Target, the DUF86 domain-containing protein from Cruoricaptor ignavus: MKPEDEARLQHILDSADKILEIYSEVDFRKFSEDWRSQDLMIRHFEIIGEAAKHLSEELRNEYDDVEWRAVMGMRNLLIHQYFEVDVATVWNTVSWDLKPFKQKIEGILAKENKA

Starting design, a 90-residue minibinder: MSEISKEGKKIYEEGLKENKKIAEEQEERLKKKGYKQVPNPEPEIEIENVSFFEKDGKYTIVRHDGSLAPPYKPMTYEELKEFLKEKKKQ

A model of the two together, with the target as the first chain:
């Protein structure tokens, strides 16, 4: 695995962990009223999306059980520049998708380190 | 509405279209693998924007509003029931 790809995958995991930390501190009602928590989650989702865009095509093609198109494009759904945040979509992405996504990324790192 | 606000709305609408397309592709892949779409097998737990699929006594889902919407591993009915309970609790 290229050193750049390993670093990008680690950046993805670090940002996923930050989102999960915020998620553990609030419920949906509090999250909906807290623009700071919303902005922090969105910032880390942006970092995840950008890191995914810079992964090599070889890595993305090898691990195609990750929906890389959704990962790279998710900021378009979460961020309304100069509009209201789609709070429900941000929350649902964390509550439904983030842990399974994180597990897949951890699996890539584990498999590549064993090879 | 400013030019920046119009651009932001357009980007969001393009994201919605892409996410819908990804979900439809996931459903088509499940159908090609022999899955059939079924009603929510646990109707007392209402979940929006999710389609349910079944094959050989195992269930999986497709989310229509998730930005990281991964393919979910097949679940038994009991696993699905616990999964839906957890999602409803948040």
């Amino acid at each position: 695995m290229k050193p750049e790809d390993e670093a990008r995958l680690q950046h993805i995991l670090d940002s996923a962990d930050k989102i999960l930390e915020i998620y553990s501190e609030v419920d949906f009602r509090k999250f909906s009223e807290d623009w700071r928590s919303q902005d922090l989650m969105i910032r880390h989702f942006e970092i995840i999306g950008e890191a995914a865009k810079h992964l090599s095509e070889e890595l993305r093609n090898e691990y195609d059980d990750v929906e890389w198109r959704a990962v790279m494009g998710m900021r378009n759904l979460l961020i309304h520049q100069y509009f209201e945040v789609d709070v429900a979509t941000v929350w649902n992405t964390v509550s439904w998708d983030l842990k399974p996504f994180k597990q897949k990324i951890e699996g890539i790192l584990a498999k590549e380190n064993k090879a | 509405m400013s030019e920046i606000s119009k651009e932001g709305k357009k980007i969001y609408e393009e994201g919605l279209k892409e996410n819908k397309k990804i979900a439809e592709e996931q459903e088509e892949r499940l159908k090609k693998k022999g899955y059939k779409q079924v009603p929510n097998p646990e109707p007392e737990i209402e979940i929006e924007n999710v389609s349910f699929f079944e094959k050989d006594g195992k269930y999986t889902i497709v989310r229509h509003d998730g930005s990281l919407a991964p393919p979910y591993k097949p679940m038994t009915y009991e696993e699905l029931k616990e999964f839906l309970k957890e999602k409803k609790k948040q």

The site was largely helical. The binder's first helix ran past target E67, R69, A70, N76 and L77, while a binder loop reached target M74, T93 and D97. Target W96 was surrounded by binder I47, V50, I61, R63, F83 and K87.

All structures and effects on binding described here were computed, not measured. Each variant was compared with the baseline, the best design up to that point, and a swap was carried forward only if it improved predicted binding.

## Variant 1: position 87

The first swap was K to Y at position 87, in the binder's second helix. K87 had hydrogen-bonded to the backbone of target S95 and rested against W96. In the prediction, the variant engaged the target less strongly than the baseline did. It could not be placed reliably, so its contacts were unknown. A rigid ring may have been unable to reproduce the reach of the flexible lysine.

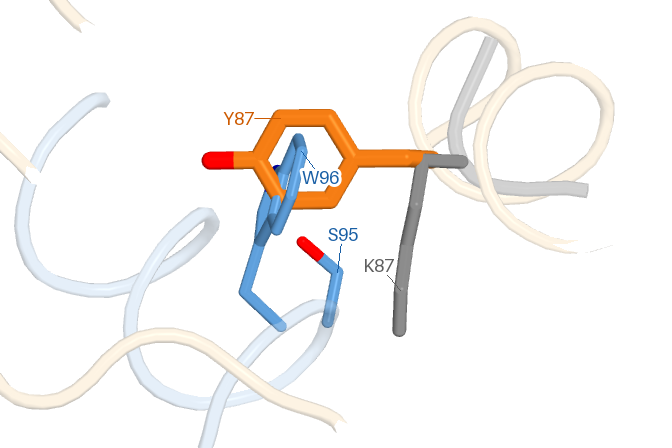
K to Y at position 87, overlaid on the earlier pose, with the old side chain in gray, the new one in orange and target S95 and W96 in blue. Each close-up shows one of several predicted models, with close polar atoms joined by dashes; the discussion ignores those that don't recur across predictions.

## Variant 2: position 84

L to F at position 84 enlarged a second-helix residue that had no consistent contact with the target. Computed binding was essentially unaltered. F84 reached target W96, but several binder residues already surrounded that ring, and another probably added little.

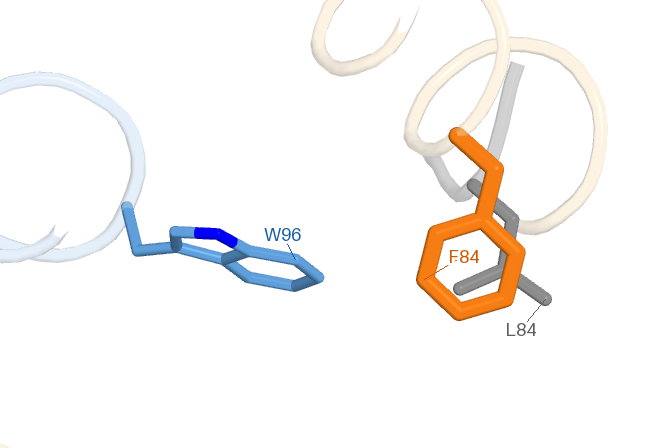
L to F at position 84, shown with target W96.

## Variant 3: position 71

P to I at position 71 replaced a loop proline that only grazed target D65, E67 and K104. Predicted binding improved, and the variant became the baseline. I71 settled against target D65. Elsewhere, binder Q26 gained a hydrogen bond to target E67, and binder S67 gained hydrogen bonds to target T93 and D97. Removing proline's backbone constraint may have let the loop seat more closely.

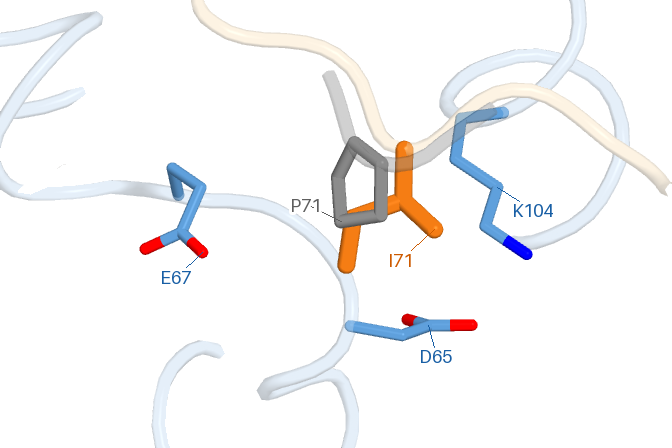
P to I at position 71, shown with target D65, E67 and K104.

## Variant 4: position 63

R to L at position 63 altered the binder's second strand, where R63 had lain against target W96 and formed a salt bridge with D97. The modelled variant seemed to bind far less strongly than the baseline. No dependable bound arrangement emerged. Leucine is shorter and uncharged, so losing the pairing with target D97 was a likely cause.

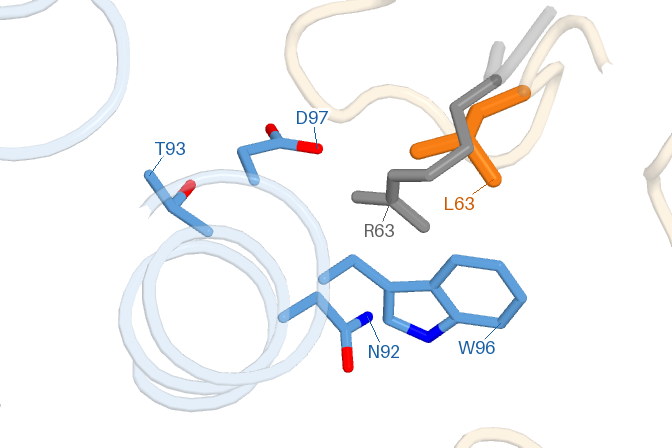
R to L at position 63, overlaid on the earlier pose, with target N92, T93, W96 and D97.

## Variant 5: position 68

L to G at position 68 changed a loop residue that had nestled among target V71, M74, T93, D97, L98 and F101, with its backbone hydrogen-bonded to D97. On this prediction, the swap made binding much weaker. The binder's position became uncertain. Glycine presumably left a largely hydrophobic pocket empty, and it may also have loosened the loop.

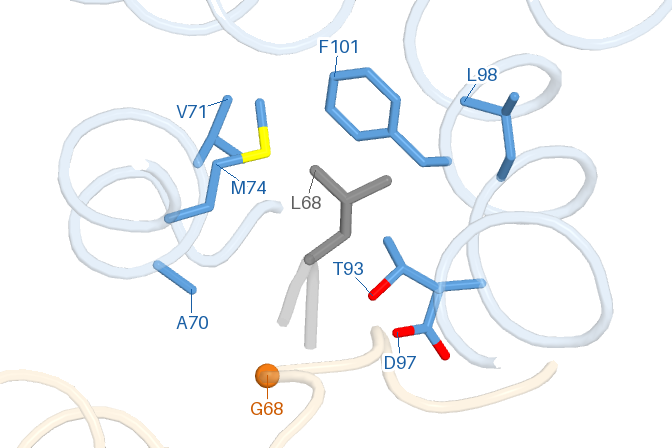
L to G at position 68, overlaid on the earlier pose, with target residues including V71, M74, L98 and F101.

## Variant 6: position 69

A to K at position 69 lengthened a loop residue that had touched target E67. The variant was predicted to engage the target more strongly than the baseline did, and it was carried forward with I71. K69 contacted both E67 and A70 of the target, although the backbones of binder S67 and L68 lost their hydrogen bonds to target D97. The wider contact, and perhaps a positive charge near the glutamate, may have outweighed those losses.

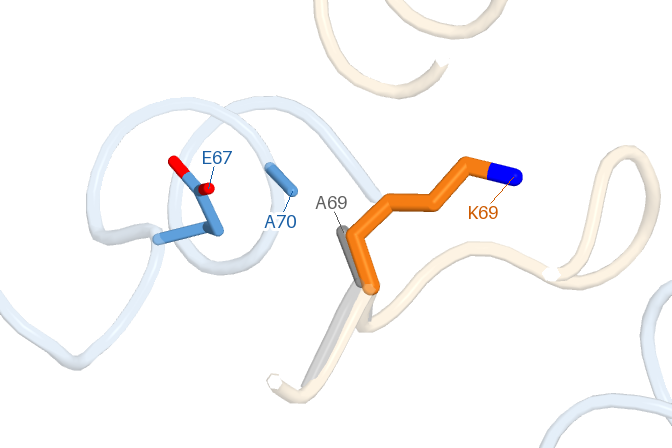
A to K at position 69, shown with target E67 and A70.

## Variant 7: position 22

I to T at position 22 put a smaller, polar residue in the first helix, where I22 had leaned on target E67, R69 and A70. The computation gave weaker binding. T22 kept only the E67 contact, suggesting that isoleucine's nonpolar bulk helped it span this patch.

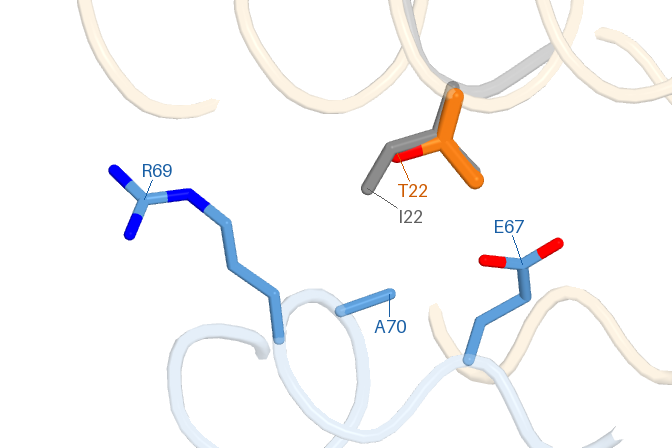
I to T at position 22, shown with target E67, R69 and A70.

## Variant 8: position 12

Y to L at position 12 replaced a first-helix tyrosine that had touched target L77 and H80 and hydrogen-bonded to D86. Predicted binding persisted about unchanged. L12 contacted target L77 and F83, so one nonpolar contact may have substituted for another, and the hydrogen bond appeared dispensable.

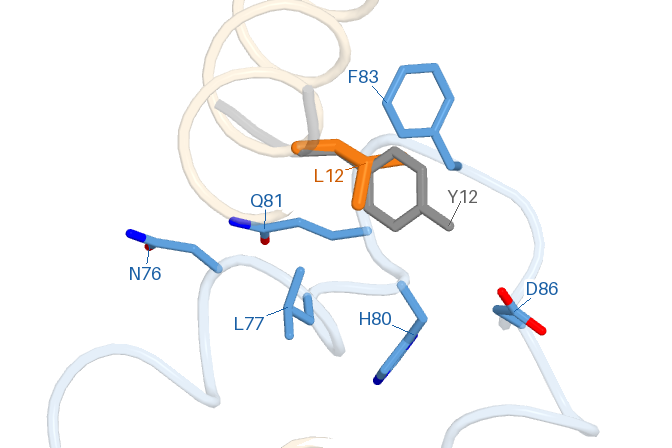
Y to L at position 12, with target residues including L77, H80, F83 and D86.

## Variant 9: position 72

Y to H at position 72 changed a loop residue that had hydrogen-bonded to target D97 and the backbone of W96 while resting on P100. In the model, the variant appeared to bind less strongly than the baseline. H72 only brushed target W96 and P100. The shorter ring probably could not reach the partners of the tyrosine hydroxyl, and a restored backbone hydrogen bond from binder S67 to target D97 evidently did not compensate.

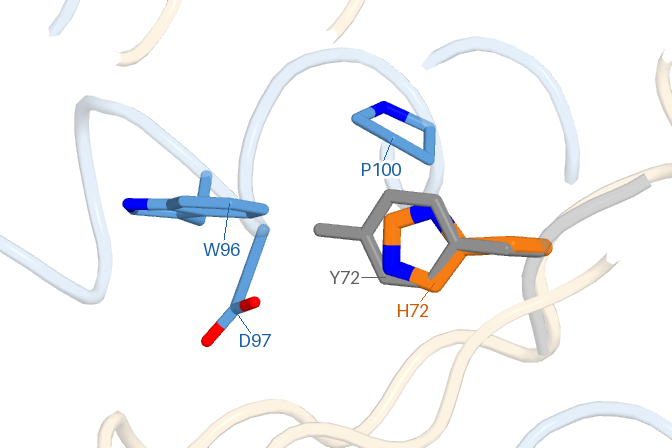
Y to H at position 72, shown with target W96, D97 and P100.

## Variant 10: position 67

S to L at position 67 replaced a loop serine that had touched target M74 and hydrogen-bonded to T93 through both side chain and backbone. On this prediction, binding became much stronger, and L67 joined I71 and K69 in the baseline. The leucine kept the backbone bond and fitted among target M74, L77, L78, T89 and T93. Binder R63 also came to rest against target D97 while losing a hydrogen bond to the N92 backbone. Covering a hydrophobic patch was probably worth much more than the serine's side-chain bond.

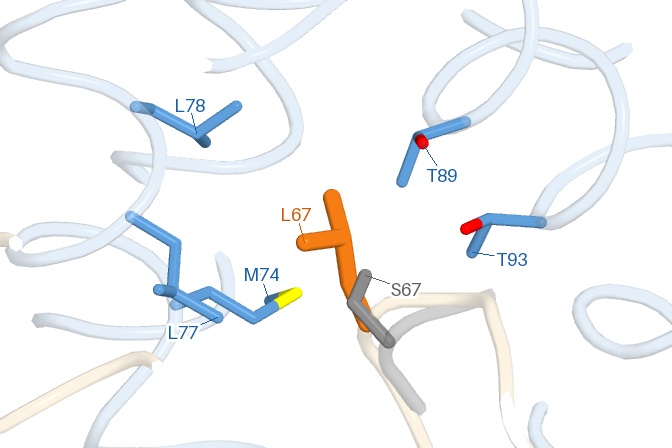
S to L at position 67, shown with target M74, L77, L78, T89 and T93.

## Variant 11: position 16

L to Y at position 16 altered a first-helix residue that had sat against target L77. The modelled variant engaged the target about as strongly as the baseline did. Y16 scarcely reached L77, which suggested that this particular contact contributed little.

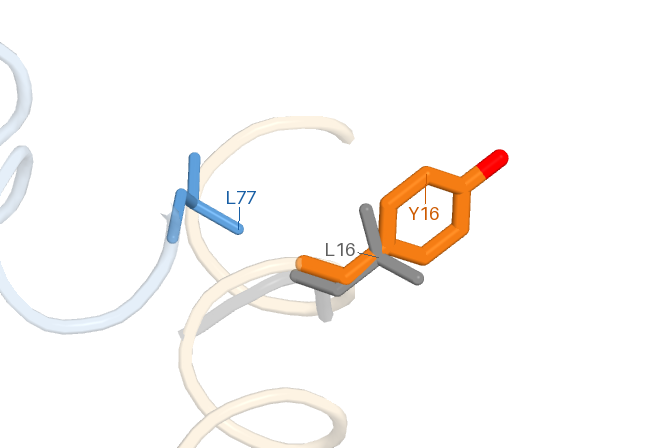
L to Y at position 16, shown with target L77.

## Variant 12: position 12

Y to H at position 12 exchanged the ring that lay against target L77 and H80 for a smaller one. Computed binding stayed about the same. H12 touched target L77 and hydrogen-bonded to the backbones of N76 and L77, while binder Q26 lost its hydrogen bond to target E67. Together with the leucine result, this suggested a tolerant position where different sets of contacts served similarly.

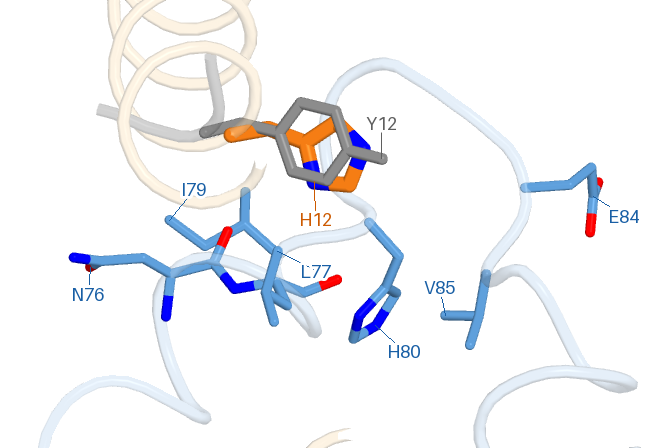
Y to H at position 12, with target residues including N76, L77 and H80.

## Variant 13: position 69

K to W at position 69 replaced the loop lysine that touched target E67 and A70. Predicted binding deteriorated sharply. W69 contacted the same residues, but binder N19 lost contact with target L77, binder Q26 no longer lay against target E67, and binder L68 traded target V71 for F45. The bulky ring may have disturbed the surrounding fit, and the positive charge was gone, though the contacts did not fully explain so large a drop.

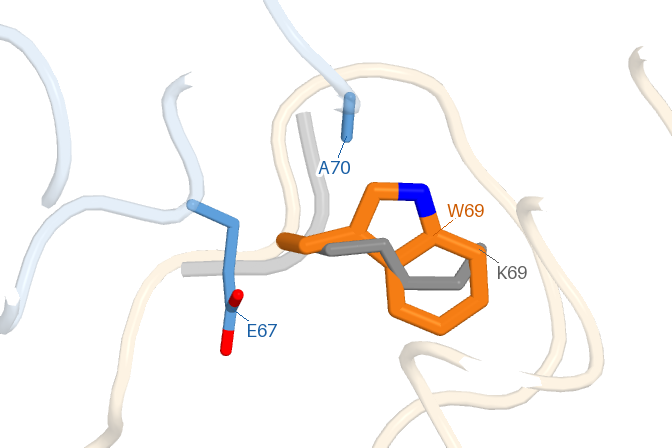
K to W at position 69, shown with target E67 and A70.

## Variant 14: position 11

I to L at position 11 moved the branch point of a first-helix side chain that had touched target N76. The variant seemed, in the model, to bind about as strongly as the baseline. L11 contacted target I79 instead, apparently an even exchange.

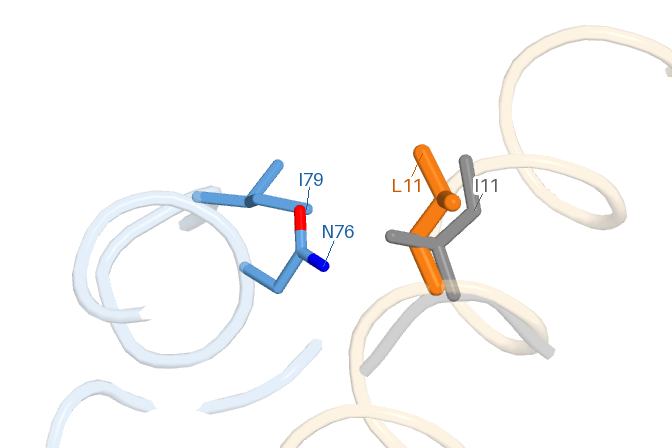
I to L at position 11, shown with target N76 and I79.

## Variant 15: position 22

I to R at position 22 introduced a long, charged side chain where isoleucine had covered target E67, R69 and A70. On this prediction, the swap weakened binding. R22 still touched target R69 and A70, but its charge sat close to that of R69, and binder E18 lost its salt bridge to that residue. Repulsion probably contributed, and neither threonine nor arginine had matched isoleucine's coverage of the patch.

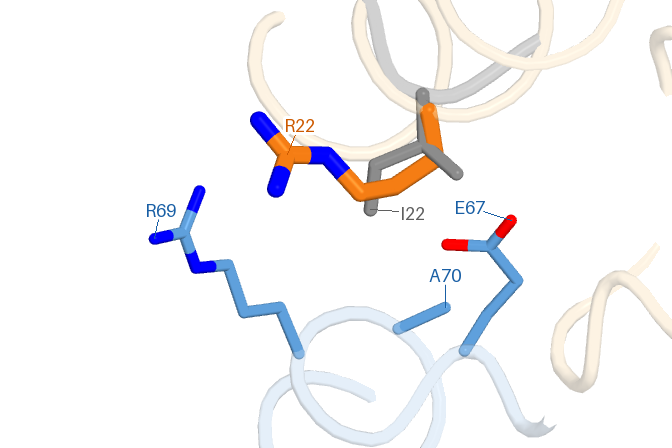
I to R at position 22, shown with target E67, R69 and A70.

## Variant 16: position 11

I to V at position 11 shortened the side chain next to target N76. The variant was predicted to engage the target about as strongly as the baseline did. V11 kept the N76 contact. As with leucine, the exact shape of the aliphatic group seemed to matter little here.

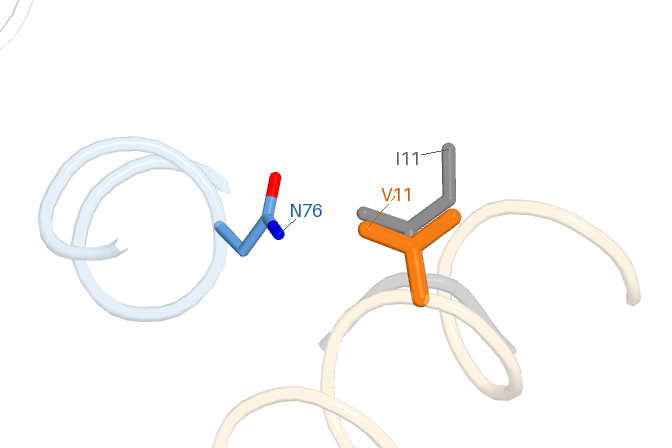
I to V at position 11, shown with target N76.

## Variant 17: position 25

E to Q at position 25 neutralized a first-helix residue that had formed a salt bridge with target R69. The computation showed essentially unaltered binding. Q25 hydrogen-bonded to the same arginine. A neutral polar partner may have sufficed because binder E18 also offered R69 a negative charge.

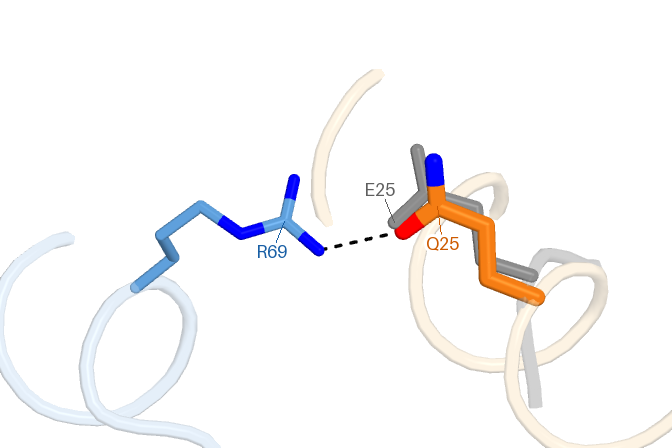
E to Q at position 25, shown with target R69.

## Variant 18: position 67

L to N at position 67 put a polar residue of similar size where leucine had contacted target M74, L77, L78, T89 and T93. Modelled binding deteriorated greatly. N67 still touched target M74 and L77 and hydrogen-bonded to T93 and, through its backbone, D97, but it no longer reached L78 or T89. As with serine, hydrogen bonds appeared to be a poor substitute for hydrophobic contact at this spot.

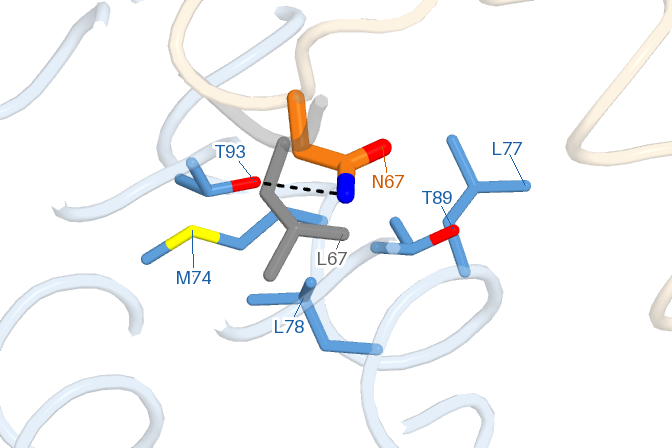
L to N at position 67, shown with target M74, L77, L78, T89 and T93.

## Variant 19: position 65

D to H at position 65 replaced a binder loop aspartate that had hydrogen-bonded to target N92. In the prediction, the variant appeared to bind far less strongly than the baseline. The binder shifted, bringing H65 against target L77 and binder L67 to target E67 and V71. The salt bridges from binder E18 to target R69 and from binder R29 to target E67 were lost. The small aspartate may have helped hold the loop in register in a way histidine could not.

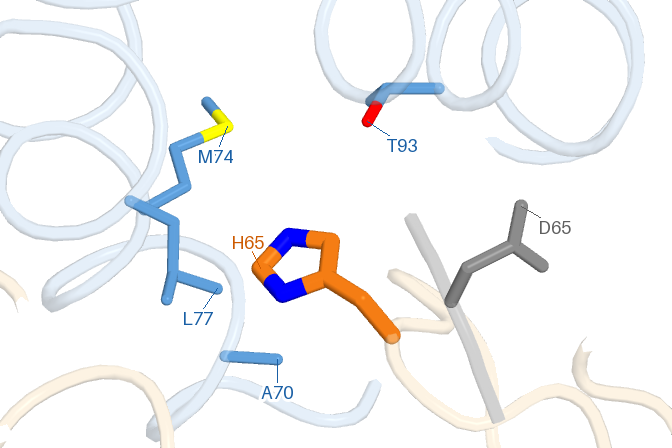
D to H at position 65, with the old binder overlaid on the new pose beside target A70, M74, L77 and T93.

## The resulting design

The best design overall carried P to I at position 71, A to K at position 69 and S to L at position 67, all in one loop. Its predicted binding was far better than that of the start, and its interface was modelled with confidence.

Final sequence: MSEISKEGKKIYEEGLKENKKIAEEQEERLKKKGYKQVPNPEPEIEIENVSFFEKDGKYTIVRHDGLLKPIYKPMTYEELKEFLKEKKKQ

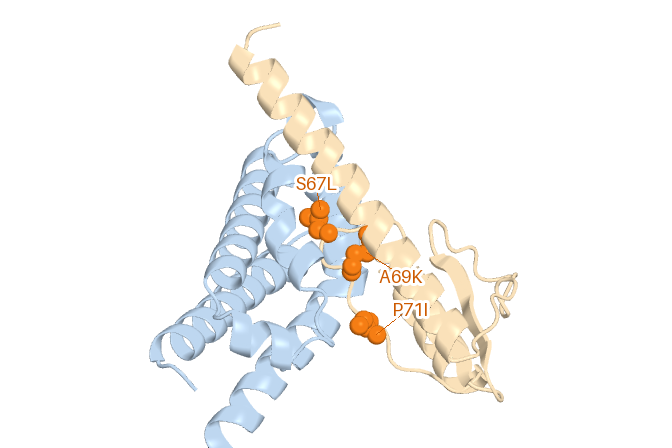
The whole final complex, with the target in pale blue, the binder in pale orange and the side chains that differ from the start as orange spheres.

The predictions favored a binder anchored by hydrophobic loop residues, with leucine at position 67 against target M74, L77 and L78, and leucine at 68 in the pocket lined by target V71, M74, L98 and F101. In the same loop they preferred lysine to alanine or tryptophan at 69, and isoleucine to proline at 71. Around these anchors they favored polar groups with the reach to meet specific partners: binder R63 and Y72 for target W96 and D97, and binder D65 for target N92.

On the binder's first helix, the predictions favored a nonpolar isoleucine at 22, flanked by acidic or neutral polar partners for target R69. Binder positions 11, 12, 16, 25 and 84 tolerated the swaps tried but gained nothing from them. The changes to avoid, on these predictions, were a polar residue at 67, removal of the side chain at 68, a bulky ring at 69, a small polar or positive residue at 22, and swaps that gave up the polar contacts at 63, 65, 72 or 87.